# A nanobody against a YokE-like PH domain protein

The starting design is a nanobody that rests its CDR3 loop, CDR2 and neighbouring framework against a YokE-like PH domain-containing protein from Brachybacterium. Every structure and outcome here is computed, so all statements about binding are predictions, not measurements.

Target sequence: MAWTRALQTFLAADMRNPQRGGGLTITLPEQVLEPDETVYEILVCRNVGDSWPFLVITDRRVVHAWYGMFRGWRVRDQVVAAEVAGASFEKKWITGRVHVHRRNGKPMTVKVGLGNSDWCGHIVDLLDHLAAGGAPPRT

Starting nanobody: EVQLVESGGGLVQPGGSLTLSCAASGFTVSTSIMAWYRQAPGKKRELVAFILISGEKPYMDSVKGRFTISRDNAKNSVYLQMNSLRAEDTAVYYCAAESGSNPFWSWGQGTLVTVSS

Here is the predicted structure of the unmutated complex.
Amino acid sequence: MAWTRALQTFLAADMRNPQRGGGLTITLPEQVLEPDETVYEILVCRNVGDSWPFLVITDRRVVHAWYGMFRGWRVRDQVVAAEVAGASFEKKWITGRVHVHRRNGKPMTVKVGLGNSDWCGHIVDLLDHLAAGGAPPRT
Amino acid sequence: EVQLVESGGGLVQPGGSLTLSCAASGFTVSTSIMAWYRQAPGKKRELVAFILISGEKPYMDSVKGRFTISRDNAKNSVYLQMNSLRAEDTAVYYCAAESGSNPFWSWGQGTLVTVSS
């Protein structure tokens, strides 16, 4: 139960996130991440029947998680860092979508609110940078 | 309805002590995750300490050994005992609680702590 790297970098990423700006509780890293995992950024996704879905981008993977009842986090899907081939953002009339591309397989797709285009652009740029072998971002 | 009311802030000299209180209503502190955050002028809000339902009490490195988080279940309250205060501890301190319906903190209004010589 230490003040882990995953917790520290998650808190910093949450603070950088313009969608909520440091408003997330601290239970995701403990339930979903390894203690020494480094969180790069977080994307708050649009609800689709489930409570509060998120993308969490780390040095090891991109995790699509959602907050369930009784403070339980569930992992819906993930893409291991080596399999990330980049990302794209697609605007629809009432929603936006972020596609995390896989080197082998179909993309992992999440829905986002229309007011998040700039942040989604940042997330896409990060994933493209990492997929191209770019240096890890500062956390 | 969740409500958090902080109190106990004030002006204190370096090396002094201060106890912050957070009175909670609309939920039960003993079955919740409770935290203290602080925000210094011109800086982003940062987590200082939290207390898990298990009773574990993690602290940020810069306050370990100086600050103690605690709760009083009978009074439905959370406290932050601050000792050996430094100028860098000057901030608005916020109580935060896991509301249980979503992954976002519920916040109090904050209480100002000023450490000045």
């Amino acid at each position: 139960m230490a003040w882990t790297r995953a917790l520290q970098t998650f808190l910093a990423a949450d603070m950088r996130n313009p969608q909520r700006g440091g408003g997330l509780t601290i239970t995701l890293p403990e339930q979903v991440l390894e203690p020494d995992e480094t969180v790069y950024e977080i994307l708050v996704c649009r609800n689709v029947g489930d409570s509060w879905p998120f993308l969490v981008i780390t040095d090891r993977r991109v995790v699509h998680a959602w907050y369930g009842m009784f403070r339980g986090w569930r992992v819906r899907d993930q893409v291991v860092a080596a399999e990330v081939a980049g990302a794209s953002f697609e605007k629809k009339w009432i929603t936006g979508r972020v596609h995390v591309h896989r080197r082998n397989g179909k993309p992992m797709t999440v829905k986002v609110g229309l007011g998040n285009s700039d942040w989604c652009g940042h997330i896409v740029d990060l994933l493209d940078h990492l997929a191209a072998g770019g240096a890890p971002p500062r956390t | 309805e969740v409500q958090l009311v902080e109190s106990g802030g004030g002006l204190v000299q370096p090396g002094g002590s201060l106890t912050l209180s957070c009175a909670a209503s609309g939920f039960t502190v003993s079955t919740s995750i409770m935290a203290w955050y602080r925000q210094a002028p011109g800086k982003k809000r940062e987590l200082v300490a939290f207390i898990l339902i298990s009773g574990e009490k993690p602290y940020m490195d810069s306050v370990k050994g100086r600050f103690t988080i605690s709760r009083d279940n009978a009074k439905n309250s959370v406290y932050l005992q601050m000792n050996s205060l430094r100028a860098e501890d000057t901030a608005v301190y916020y109580c935060a609680a896991e509301s249980g319906s979503n992954p976002f903190w519920s916040w109090g209004q904050g209480t100002l702590v000023t450490v000045s010589s």

Numbering runs sequentially along each chain, without an antibody scheme. In CDR3, Pro103, Phe104 and Trp105 lie along the target loop from Arg20 to Thr25, the first two also reaching an aromatic patch around target Trp52. Nanobody Leu47, Phe50, Pro58 and Met60 form a second contact area around target Trp3. Each variant is made from the best design so far, the incumbent, and compared with it.

## CDR3 and the aromatic patch

The first variant combines E98L and P103Y and is far inferior by the score. In the starting design, Glu98 hydrogen-bonds to target Tyr67, while Pro103 nestles among target Leu24, Trp52, Phe54, Tyr67 and Trp73. The variant has no reliable predicted pose. Leucine cannot make the glutamate's hydrogen bond and tyrosine may be too large for the proline's niche, so either could be responsible.

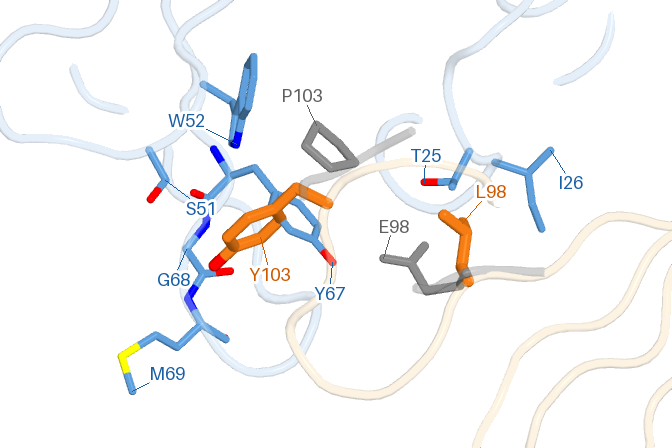
P103Y and E98L overlaid on the starting pose near target Thr25, Trp52 and Tyr67, with old side chains gray, new ones orange and target residues blue. The close-ups each come from a single predicted structure, whose polar contacts are dashed; only those that persist from model to model count as bonds in the text.

N102S, made alone, is superior and becomes the incumbent. Asn102 lay against target Trp52, whereas the shorter serine only grazes that ring and target Tyr67. Reduced contact does not itself explain a gain, but this CDR3 position may simply suit a small residue.

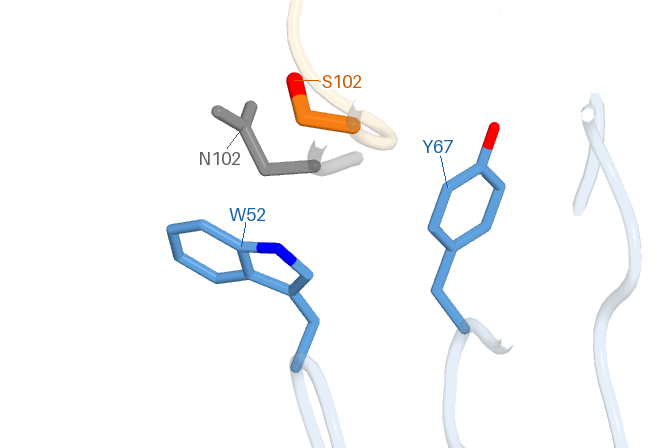
N102S beside target Trp52 and Tyr67.

## CDR2 and CDR3 together

Pairing L52R with G100R leaves the score essentially unchanged, and neither is kept. In CDR2, Leu52 touched target Met1, while Arg52 forms a salt bridge with target Glu30. In CDR3, Arg100 loses the backbone hydrogen bonds that glycine made to target Tyr67 and Phe70, and CDR1 loses contacts with target Arg71. A gain at one site may be cancelling a loss at the other.

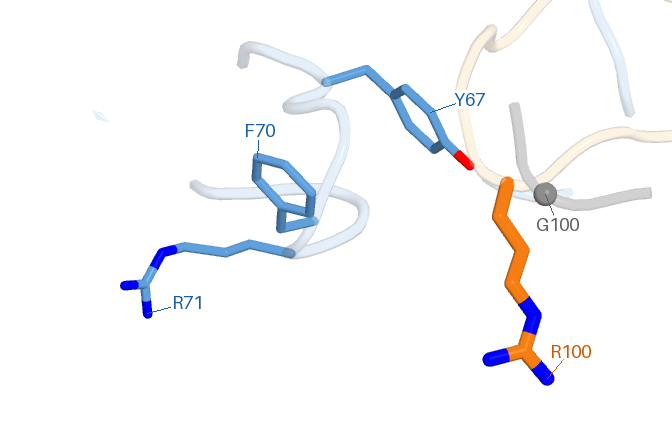
G100R near target Tyr67, Phe70 and Arg71.

With F50I and F104T, the design is far inferior. Phe50 in CDR2 covered target Trp3, Leu7 and Ile26, and Phe104 in CDR3 met target Arg20, Leu24 and Trp52. The variant cannot be placed with confidence. Smaller, branched side chains probably cannot cover these surfaces as flat rings do, although the two losses cannot be separated.

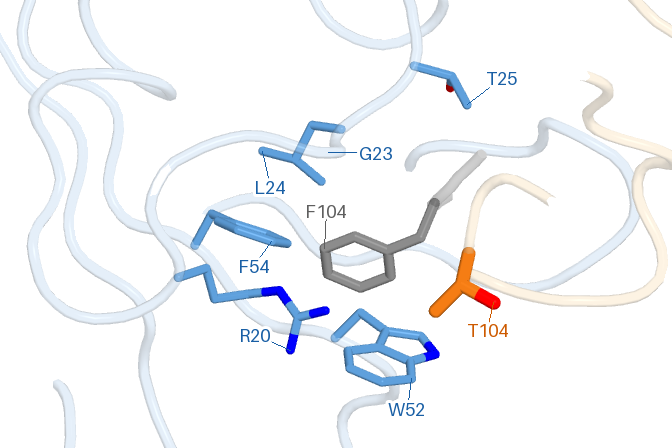
F104T overlaid on the incumbent's pose near target Arg20, Leu24 and Trp52.

The next variant, E56V with P103T, is also far inferior by the score. Glu56 in CDR2 only brushed target Met1 and Ala2, whereas Pro103 sat in the aromatic patch and hydrogen-bonded through its backbone to target Thr25. Suspicion therefore falls on losing the proline, but there is no dependable pose to inspect.

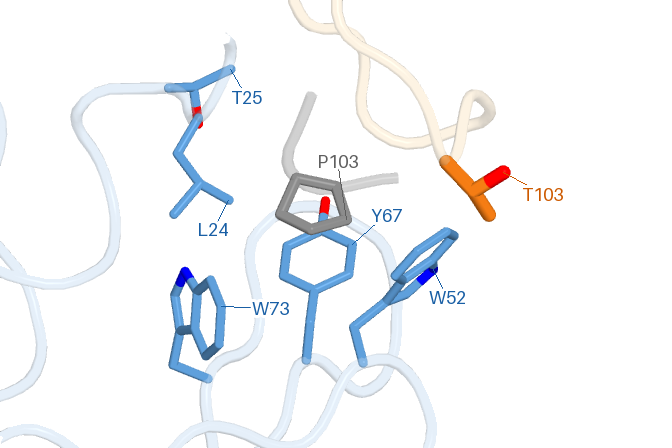
P103T overlaid on the incumbent's pose near target Thr25, Trp52 and Trp73.

L52R, P58D, S99L and G100P together give a superior design, and all four are carried forward. Arg52 again trades target Met1 for the salt bridge with Glu30, and Asp58 rests against target Trp3, which Pro58 only skimmed in the incumbent. Ser99 made little contact, but Leu99 hydrogen-bonds to target Tyr67 through its backbone. Pro100 keeps the glycine's bond to Tyr67 and switches its other backbone partner from target Phe70 to Arg71. Nearby, nanobody Glu98 gains hydrogen bonds to target Thr25 and Thr27. Charge pairing and a reseated CDR3 may both contribute.

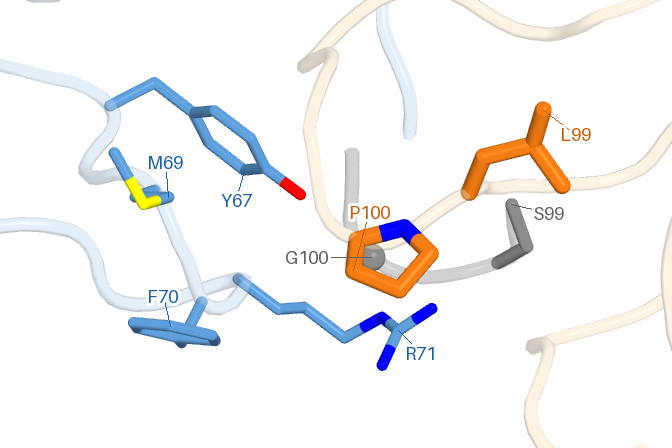
G100P and S99L near target Tyr67, Phe70 and Arg71.

## Along the target's glycine-rich loop

Substituting Y59V and W105L makes the design far inferior. CDR2 position 59 scarcely meets the target with either side chain. Trp105, however, hydrogen-bonded to the backbone of target Leu24 and lay over Thr25 and Ile26. Leucine keeps the backbone bond to target Gly23 but loses those contacts, and nanobody Phe50 parts from target Ile26. The likely cost is the missing indole, which offers both a broad face and a hydrogen-bond donor.

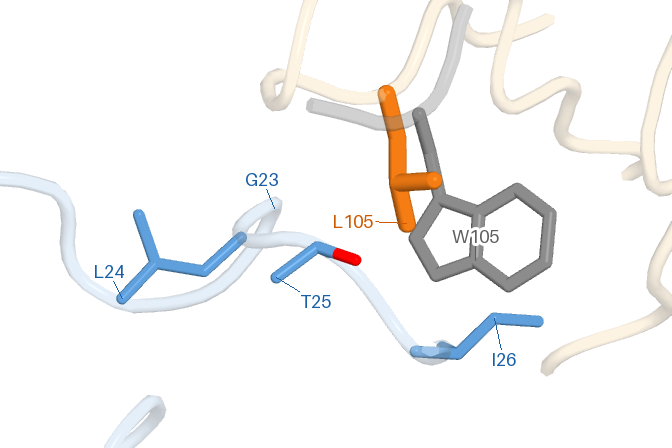
W105L beside target Gly23, Leu24, Thr25 and Ile26.

## Around target Tyr67 and Arg71

The single reversion P100G scores about level with the incumbent, so proline stays. Glycine retains the backbone bond to target Tyr67 and pairs with Phe70 in place of Arg71. The proline ring thus appears unnecessary for the advantage of the four-substitution design.

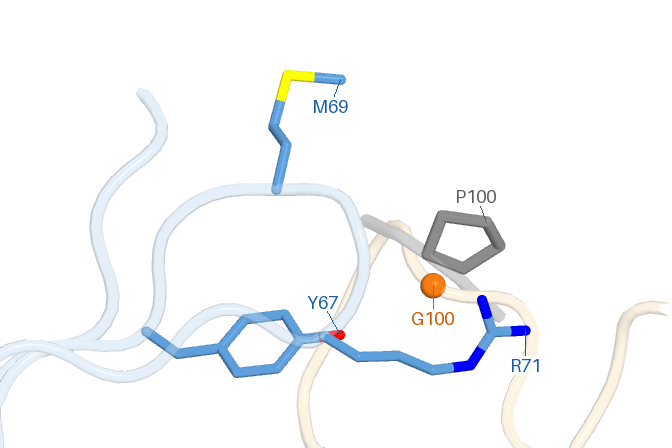
P100G near target Tyr67, Met69 and Arg71.

S54D with E98A is superior by the score, and both join the incumbent. CDR2 position 54 has no consistent target contact before or after. Glu98 had hydrogen bonds to target Thr25, Thr27 and Tyr67 and a salt bridge with Arg71, while alanine merely touches Thr25. Other contacts with Arg71 disappear too, so the contacts do not explain the gain. Perhaps stripping water from the glutamate cost more than its bonds repaid, or Asp54 helps indirectly.

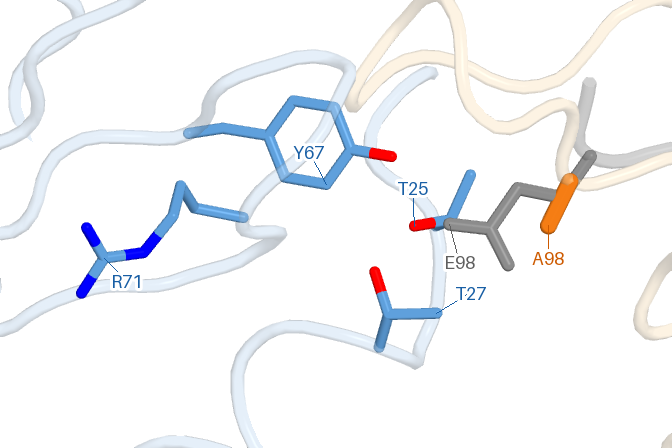
E98A among target Thr25, Thr27, Tyr67 and Arg71.

## The CDR3 segment facing target Trp52 and Thr25

Combining P103G and W105L yields a far inferior variant. Pro103 and Trp105 both held the target loop by backbone hydrogen bonds while their rings supplied packing, and without them no trustworthy pose emerges. Glycine adds flexibility and leucine offers less surface, which plausibly loosens the whole segment.

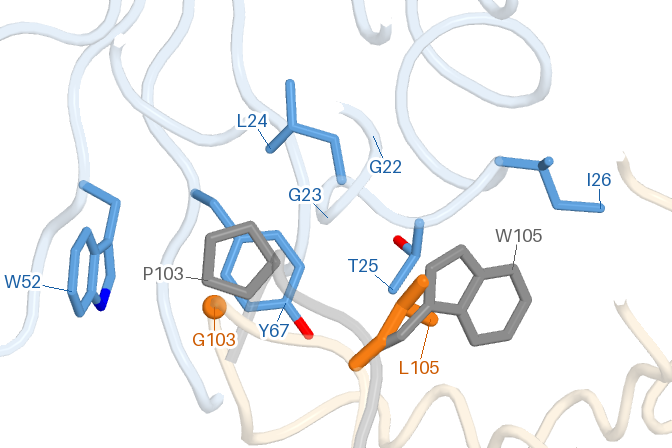
P103G and W105L overlaid on the incumbent's pose near target Gly23, Thr25 and Trp52.

P100K with S102I is inferior to the incumbent. Lys100 preserves the proline's backbone bond to target Tyr67, and Ile102 presses on target Trp52, where serine made little contact of any kind. Farther away, nanobody Asp61 loses target Met1 and Ala2, while Asp58 gains a bond to the backbone of target Trp3. The result fits a preference for a small residue at 102, though the lysine may share the blame.

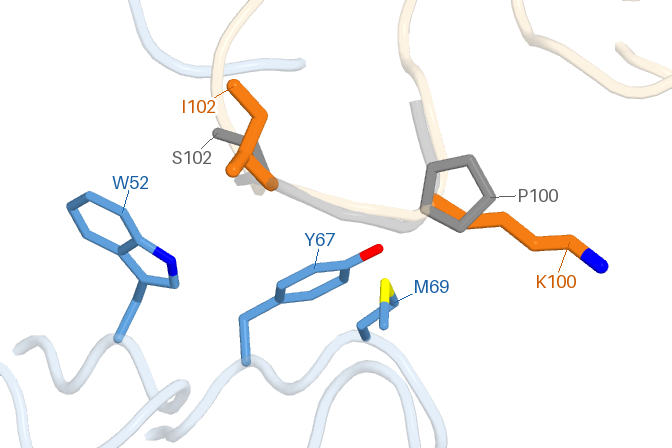
P100K and S102I near target Trp52, Tyr67 and Met69.

Two histidine substitutions, R52H and W105H, leave the design far inferior. Arg52 had paired with target Glu30 and Trp105 had covered target Thr25 and Ile26, but the variant's placement is uncertain. Histidine is shorter than arginine, mostly uncharged and smaller than tryptophan, so it probably fills neither role.

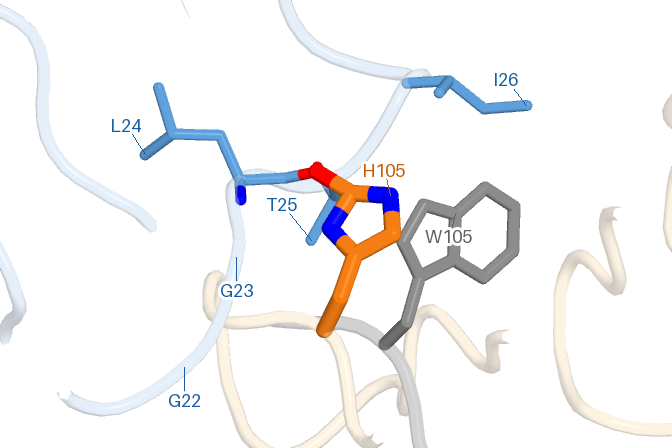
W105H beside the target stretch from Gly22 to Ile26.

For A98S with S102W, the score is far inferior as well. Ser98 touches target Thr25 as alanine did, Trp102 adds packing against target Trp52, and nanobody Asp61 loses its bond to target Ala2. These modest changes do not account for so large a drop. Still, asparagine, isoleucine and tryptophan at 102 all lean on Trp52, and each design trails its serine counterpart, although only the asparagine comparison is isolated.

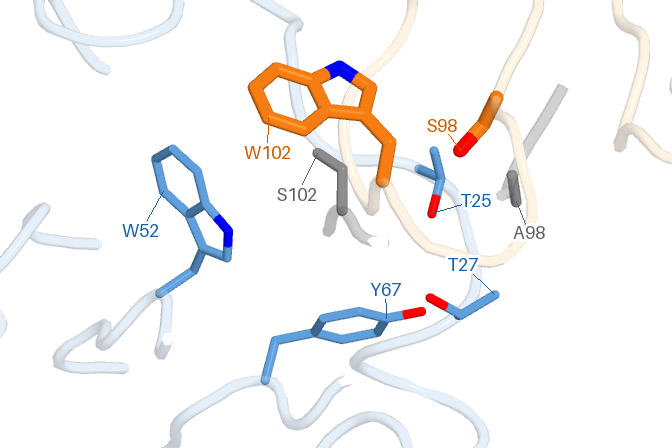
A98S and S102W near target Thr25, Trp52 and Tyr67.

A variant carrying Y59I, P100V, S101V and F104L is far inferior. Tyr59 and Ser101 were peripheral, and Pro100 bonded to target Tyr67 through its backbone. Phe104, by contrast, spanned target Arg20, Gly23, Leu24, Trp52 and Phe54. Losing that ring is a plausible cause, but four substitutions and no reliable pose leave the matter open.

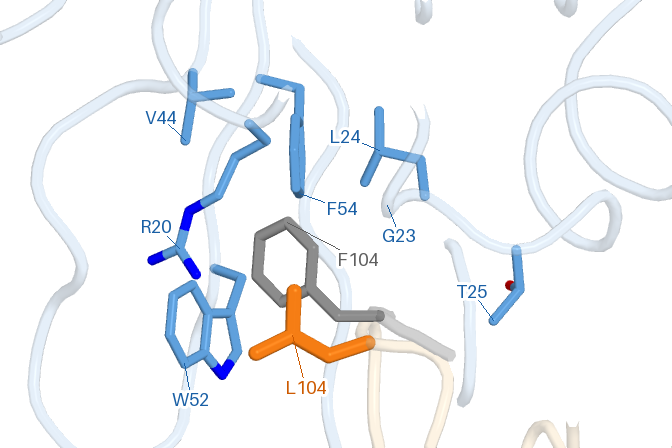
F104L overlaid on the incumbent's pose near target Arg20, Trp52 and Phe54.

F50W, D58F, S101I and P103V together are likewise far inferior by the score, and the complex cannot be modelled confidently. Phe50 and Asp58 both adjoined target Trp3, so enlarging both may crowd it. Ser101 made only glancing contact, while valine at 103 removes the ring that fitted the target's aromatic patch.

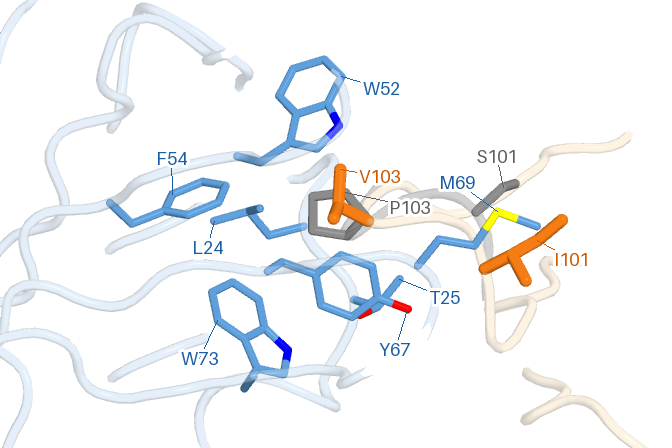
P103V and S101I overlaid on the incumbent's pose near target Trp52, Tyr67 and Trp73.

## The whole interface

The best design carries L52R, S54D, P58D, E98A, S99L, G100P and N102S. It is far superior to the start by the score, and its interface is predicted with confidence.

Final nanobody: EVQLVESGGGLVQPGGSLTLSCAASGFTVSTSIMAWYRQAPGKKRELVAFIRIDGEKDYMDSVKGRFTISRDNAKNSVYLQMNSLRAEDTAVYYCAAALPSSPFWSWGQGTLVTVSS

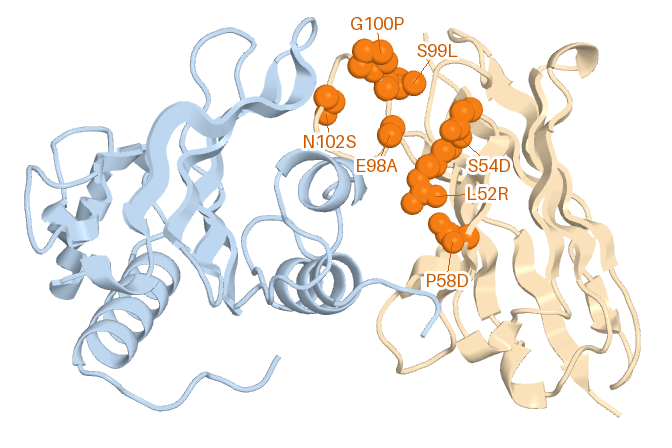
The final complex, with the target pale blue, the nanobody pale orange and side chains that differ from the start as orange spheres.

The predictions favor a CDR3 with Pro103 in the target's aromatic patch, Phe104 between target Arg20 and Trp52, and Trp105 along the glycine-rich loop. They also favor retaining nanobody Phe50 and its hydrophobic neighbours around target Trp3. Every variant altering position 50, 103, 104 or 105 fares far worse, although each carries other substitutions too.

Around this core, the favored nanobody has a small serine at 102 and, on less direct evidence, alanine at 98 and an arginine at 52 facing target Glu30. Position 100 accepts either glycine or proline, both bonding to target Tyr67 through the backbone. The changes to avoid, as modelled, are replacing the core rings and adding bulk at 102, where extra contact with target Trp52 accompanies poorer designs.